Q: The target is a KOW domain-containing protein from Halalkalibacter: MSDVAEKPEINIQIDDRVEVTKGEYKGEKATVINVYNNTIAVNFDAITQQDGSNLRTVVKHDSYKKITG

The starting antibody Fv, with heavy (HC) and light (LC) chains each numbered sequentially, is: VH: QVQLQESGPGLVAPSQSLSITCTVSGFSPTDLDDNWVRQPPGKGLEWLGMIFQSGSTEYNSALKSRLSISKDNSKSQVFLKMNSLHTDDTARYYCARGDHYALSYWGQGTTLTVSS VL: DIVLTQSPASLSASVGETVTITCRASGNINNYLAWYQQKQGKSPQLLVYYADDLADGVPSRFSGSGSGTQYSLKINSLQPEDFGSYYCQHLLFFLGTFGGGTKLEIK

A: Every structure and effect here comes from a computer prediction, with nothing measured in a lab.

Q: The first mutant is HC D33W + LC Y32S + LC L92T + LC L95S. HC D33 hydrogen-bonds to target N34 and Y36, LC Y32 rests on target V58, LC L92's backbone bonds to target T57, and LC L95 grazes target Q49. Would you expect this to destabilise the complex?

A: Yes, it is likely much less stable, and no reliable pose emerges. Tryptophan probably cannot replace the aspartate's hydrogen bonds, though any of the edits could contribute.

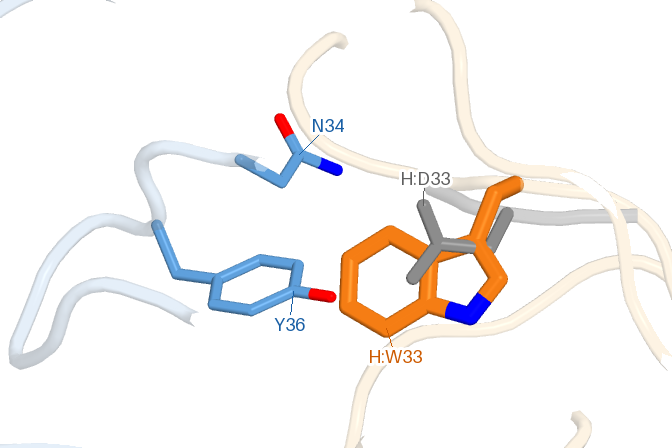
HC D33W overlaid on the earlier pose near target N34 and Y36, with the old side chain gray, the new one orange and target residues blue. Each close-up shows one of several predicted models, with close polar atoms joined by dashes; the text counts only contacts that most of the models share.

Q: Next is HC S54P + HC T57A + LC Y32F + LC F94Y. HC S54 touches target I33, HC T57's backbone bonds to target R56, LC Y32 meets target V58, and LC F94 lies against target A41, R56, T57 and V58. Is it worth keeping?

A: No, predicted binding declines, and the pose is uncertain. Proline may distort CDR-H2, or the added hydroxyl may crowd LC 94's site.

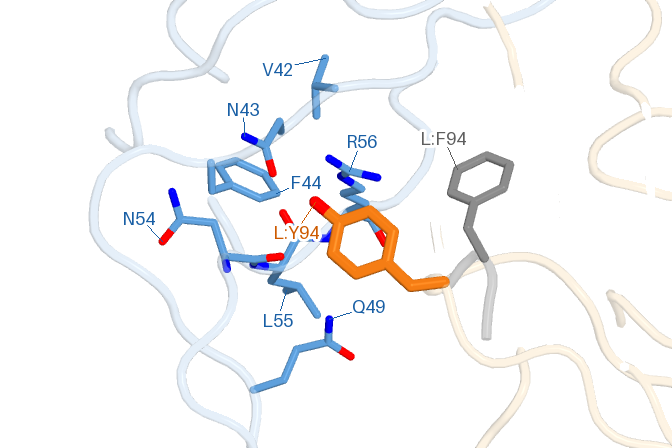
LC F94Y overlaid on the earlier pose near target Q49, L55 and R56.

Q: HC E58 forms a salt bridge with target R56, HC D99 touches target Y36, LC F93 meets target T57, and LC L95 grazes target Q49. Is HC E58L + HC D99N + LC F93L + LC L95Y expected to increase affinity?

A: No; a large decrease is expected, with no dependable pose. Leucine cannot pair with arginine's charge, which is one plausible cause.

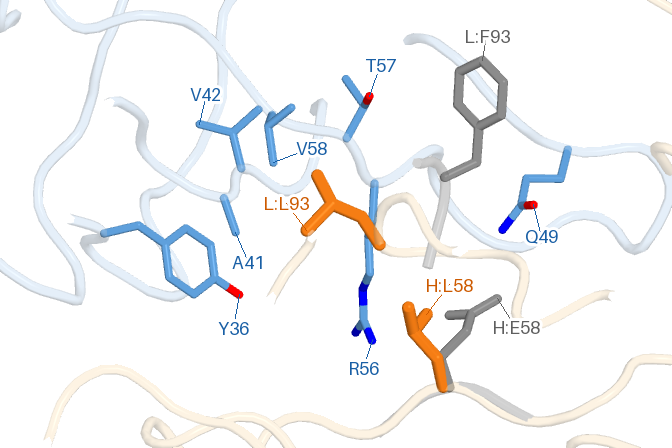
LC F93L and HC E58L overlaid on the earlier pose near target R56, T57 and V58.

Q: HC D31W + HC E58Q + LC Y32N + LC L92N changes residues contacting target Y36, R56, V58 and T57, respectively. Does it undermine what the starting design does well?

A: Yes, severely, in the prediction, and the binder has no clear placement. Losing both the salt bridge's charge and an aromatic ring may be too costly.

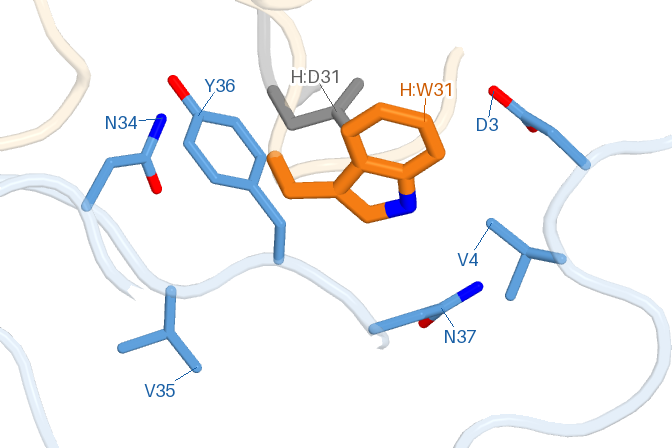
HC D31W beside target N34, V35 and Y36.

Q: HC T57, in CDR-H2, bonds through its backbone to target R56. Would you expect HC T57Y alone to destabilise the complex?

A: No, the complex is likely stabilised, and this becomes the current lead. Tyrosine keeps the backbone bond, while HC F52 loses contact with target R56 and HC S54 with target I33. These contacts do not explain the gain.

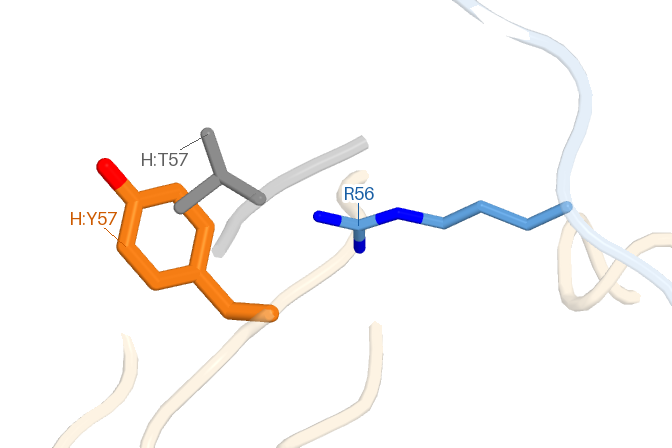
HC T57Y beside target R56.

Q: In the current lead, LC F93 in CDR-L3 lies against target L55 and T57. Would LC F93Q be worth adopting?

A: No, predicted binding declines. Glutamine keeps only the target L55 contact, and LC L92's backbone bond to target T57 disappears, although the two HC contacts just lost return. The ring may help hold CDR-L3 against that target strand.

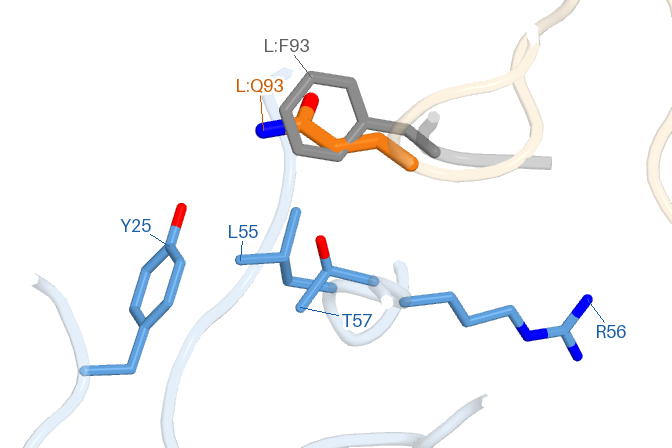
LC F93Q near target Y25, L55, R56 and T57.

Q: HC T30 has no steady partner, HC S54 now touches target I14, LC L92 bonds to target T57, and LC F93 meets target L55 and T57. Is HC T30N + HC S54A + LC L92N + LC F93D expected to raise affinity?

A: No; a steep drop is expected, without a trustworthy pose. A charged aspartate may be a poor neighbour for the nonpolar target L55, but its effect is not isolated.

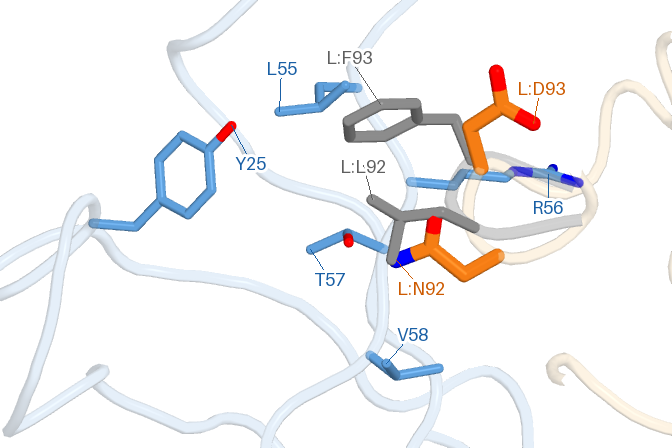
LC L92N and LC F93D near target L55, T57 and V58.

Q: Consider HC D31S + HC S56V + LC L92P + LC F94L. HC D31 brushes target N34 to Y36, HC S56 brushes target R56, LC L92 bonds to target T57, and LC F94 contacts target Y36, A41 and R56 to V58. Does this undermine the current lead?

A: Yes, it is predicted to be far weaker, with its pose unresolved. Proline could bend CDR-L3, and leucine offers less surface than the ring it replaces.

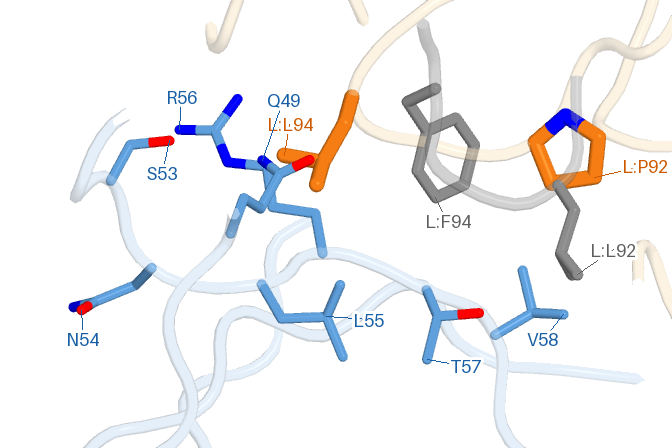
LC F94L and LC L92P overlaid on the earlier pose near target R56, T57 and V58.

Q: Would LC F93W, enlarging the ring that meets target L55 and T57, destabilise the complex?

A: Yes, the complex is likely destabilised. Tryptophan only skims target Y25 and L55 to T57. LC L92 loses its backbone bond and LC Y32 leaves target V58, though HC Q53 and S54 gain contacts with target N34 and I33. The larger ring seems to fit poorly and displace the LC.

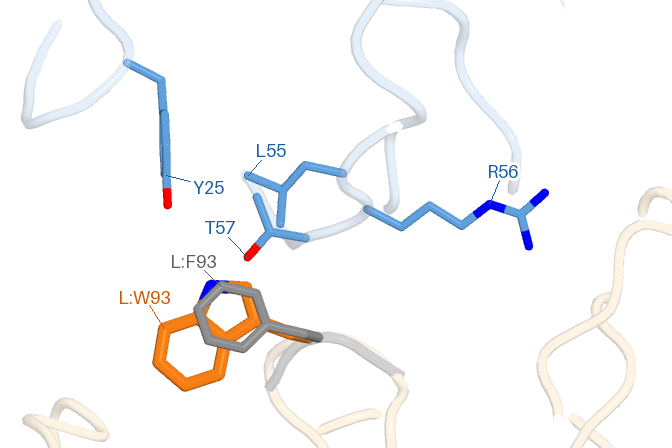
LC F93W near target Y25, L55, R56 and T57.

Q: HC D31 in CDR-H1 only brushes target N34 to Y36, and HC S56 in CDR-H2 only brushes target R56. Is HC D31S + HC S56K worth keeping?

A: Yes, predicted binding improves, making this the current lead. HC S31 forms a backbone hydrogen bond to target N34, and HC K56 lies against target I33, probably using lysine's long hydrocarbon stem. Two glancing contacts become firmer, but the credit cannot be divided.

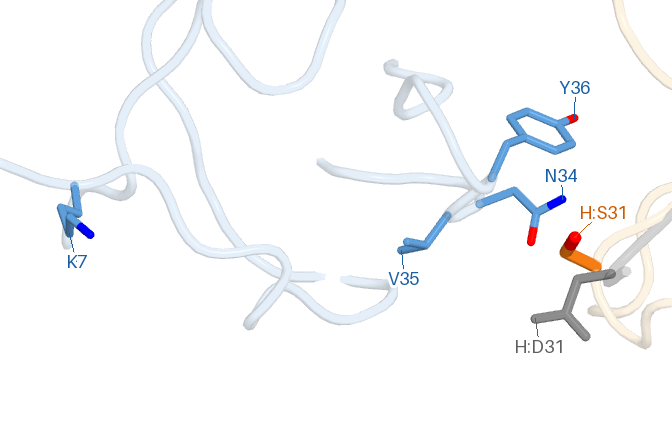
HC D31S beside target N34, V35 and Y36.

Q: HC D33 bonds to target N34 and Y36, HC F52 covers target I33 and N34, LC Y32 meets target V58, and LC F93 meets target L55 and T57. Should HC D33G + HC F52H + LC Y32Q + LC F93Q increase affinity?

A: No; a large decrease is expected, and no convincing pose appears. Removing the aspartate's side chain while making three aromatic positions more polar probably sacrifices both hydrogen bonding and packing.

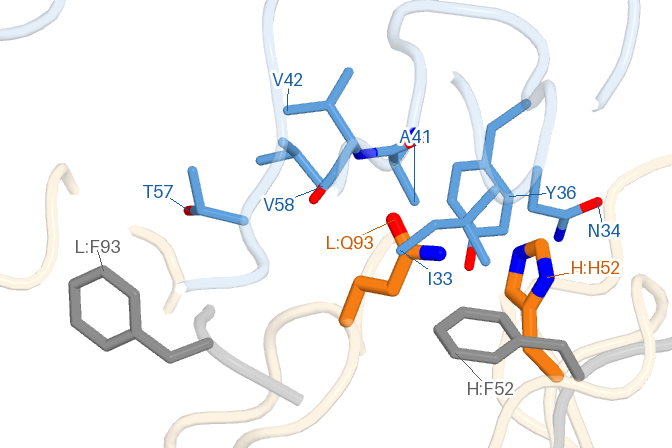
LC F93Q and HC F52H overlaid on the earlier pose near target I33, N34 and T57.

Q: HC S31 bonds to target N34, HC D99 touches target Y36, LC Y32 meets target V58, and LC L95 grazes target Q49. Does HC S31Y + HC D99F + LC Y32L + LC L95H undermine the current lead?

A: Yes, predicted binding falls sharply, leaving the pose in doubt. Two new rings might overcrowd the region around target Y36.

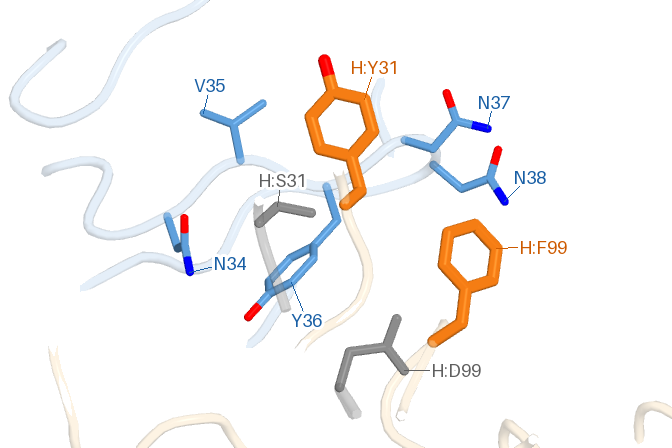
HC S31Y and HC D99F near target N34, Y36 and N38.

Q: HC D33 bonds to target N34 and Y36, HC Y101 skims target N38 and T39, LC F94 fills the patch around target A41, and LC L95 grazes target Q49. Would HC D33S + HC Y101N + LC F94H + LC L95S destabilise the complex?

A: Yes, it is likely greatly destabilised, with no reliable pose. Serine may be too short for the aspartate's bonds, and histidine too polar for LC 94's patch.

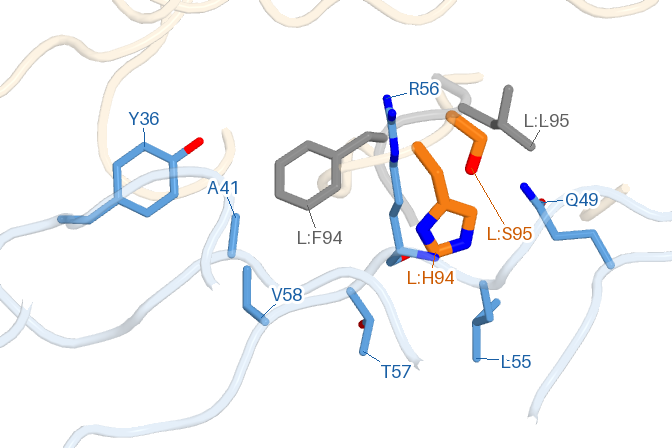
LC F94H and LC L95S overlaid on the earlier pose near target Y36, A41, Q49 and V58.

Q: LC F93 still meets target L55 and T57. With HC S31 and K56 in place, is LC F93Q worth adopting?

A: No, predicted binding declines here too. Glutamine again holds only target L55, and LC L92's backbone bond is lost, suggesting the same loosening of CDR-L3.

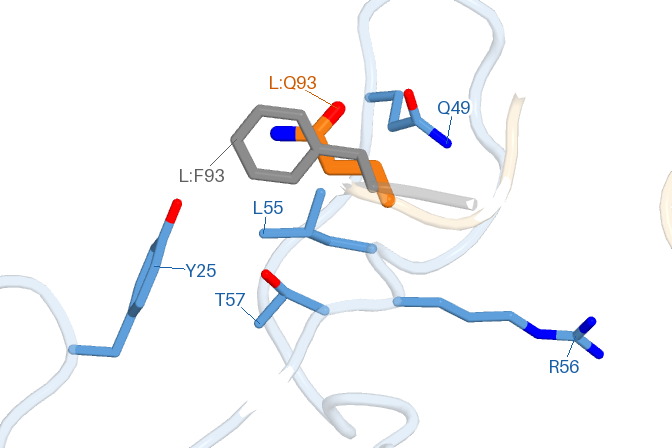
LC F93Q near target Q49, L55 and T57.

Q: HC K56 rests on target I33. HC H100, in CDR-H3, lies against target Y36, T39 and V58 and hydrogen-bonds to that threonine. Is HC K56A + HC H100W expected to increase affinity?

A: No; a large decrease is expected. Tryptophan keeps histidine's contacts, but alanine merely grazes target R56. HC S54 gains contacts with target I14 and I33, while HC F52 leaves target N34, LC F94 leaves target Y36 and LC L92 loses its bond. The added bulk may shift the interface, or the lysine may be missed.

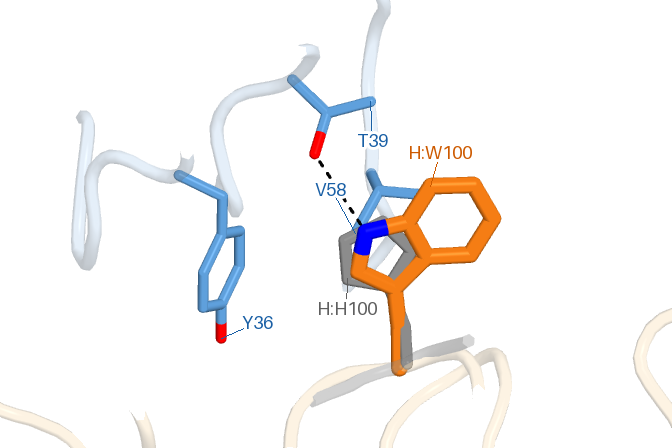
HC H100W beside target Y36, T39 and V58.

Q: HC P29 and LC D53 have no steady partners, HC S54 now just skims target I33, and LC F93 meets target L55 and T57. Does HC P29D + HC S54T + LC D53N + LC F93Q undermine the current lead?

A: No, it is predicted to build on it and becomes the current lead. HC T54 rests on target I14, perhaps helped by its extra methyl, while HC D29 and LC N53 make no steady contact. LC Q93 touches only target L55, LC L92's bond goes, and HC E58 loses packing on target R56 but keeps the salt bridge. Since LC F93Q is unfavorable alone, the other edits probably compensate.

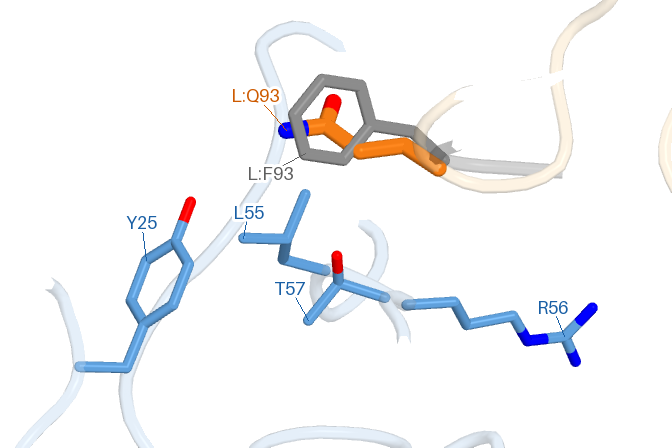
LC F93Q near target Y25, L55, R56 and T57.

Q: HC F52 covers target I33 and N34, HC E58 pairs with target R56, HC D99 touches target Y36, and LC Y50 hydrogen-bonds to target K60. Would HC F52L + HC E58F + HC D99Y + LC Y50F destabilise the complex?

A: Yes, a large loss of stability is likely, and the pose is unclear. The two new phenylalanines can supply neither the salt bridge nor the hydroxyl's bond, which may account for it.

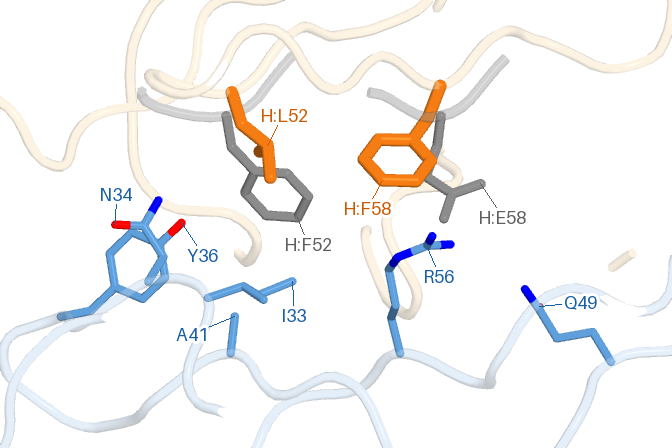
HC F52L and HC E58F near target I33, N34 and R56.

Q: Which design is best overall?

A: It carries HC P29D + HC D31S + HC S54T + HC S56K + HC T57Y + LC D53N + LC F93Q, and is predicted to bind far better than the start, with a confidently modelled interface: VH: QVQLQESGPGLVAPSQSLSITCTVSGFSDTSLDDNWVRQPPGKGLEWLGMIFQTGKYEYNSALKSRLSISKDNSKSQVFLKMNSLHTDDTARYYCARGDHYALSYWGQGTTLTVSS VL: DIVLTQSPASLSASVGETVTITCRASGNINNYLAWYQQKQGKSPQLLVYYADNLADGVPSRFSGSGSGTQYSLKINSLQPEDFGSYYCQHLLQFLGTFGGGTKLEIK

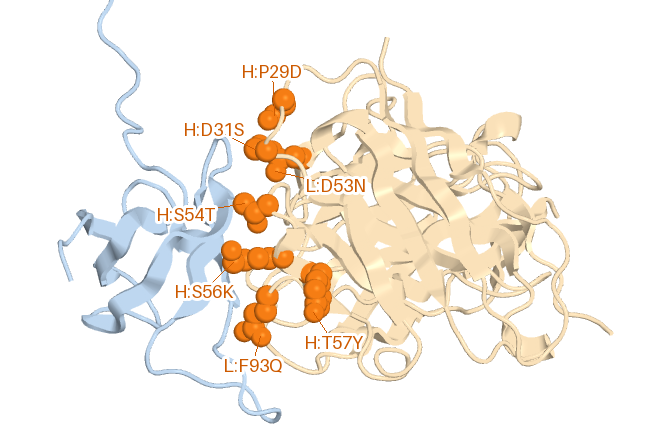
The final complex, with the target pale blue, the binder pale orange and side chains that differ from the start as orange spheres.

Q: What does this target want from a binder?

A: The predictions favor aromatic packing flanked by well-placed polar groups. LC F94 spans target Y36, A41 and R56 to V58, supported by LC Y32 on target V58 and HC F52 on target I33 and N34. HC D33 bonds to target N34 and Y36, HC H100 to target T39, and LC Y50 to target K60, while the acidic HC E58 and basic HC K64 pair with target R56 and D51.

Predicted gains come with edits mainly in CDR-H1 and CDR-H2: tyrosine at HC 57, a small serine at HC 31 together with a long lysine at HC 56, and possibly threonine at HC 54. At LC 93, phenylalanine is favored over glutamine or tryptophan as single swaps.

The predictions argue against replacing several core contacts at once. Every mutant changing HC D33, HC E58, HC D99, LC Y32 or LC F94 fares worse, although none tests those positions alone.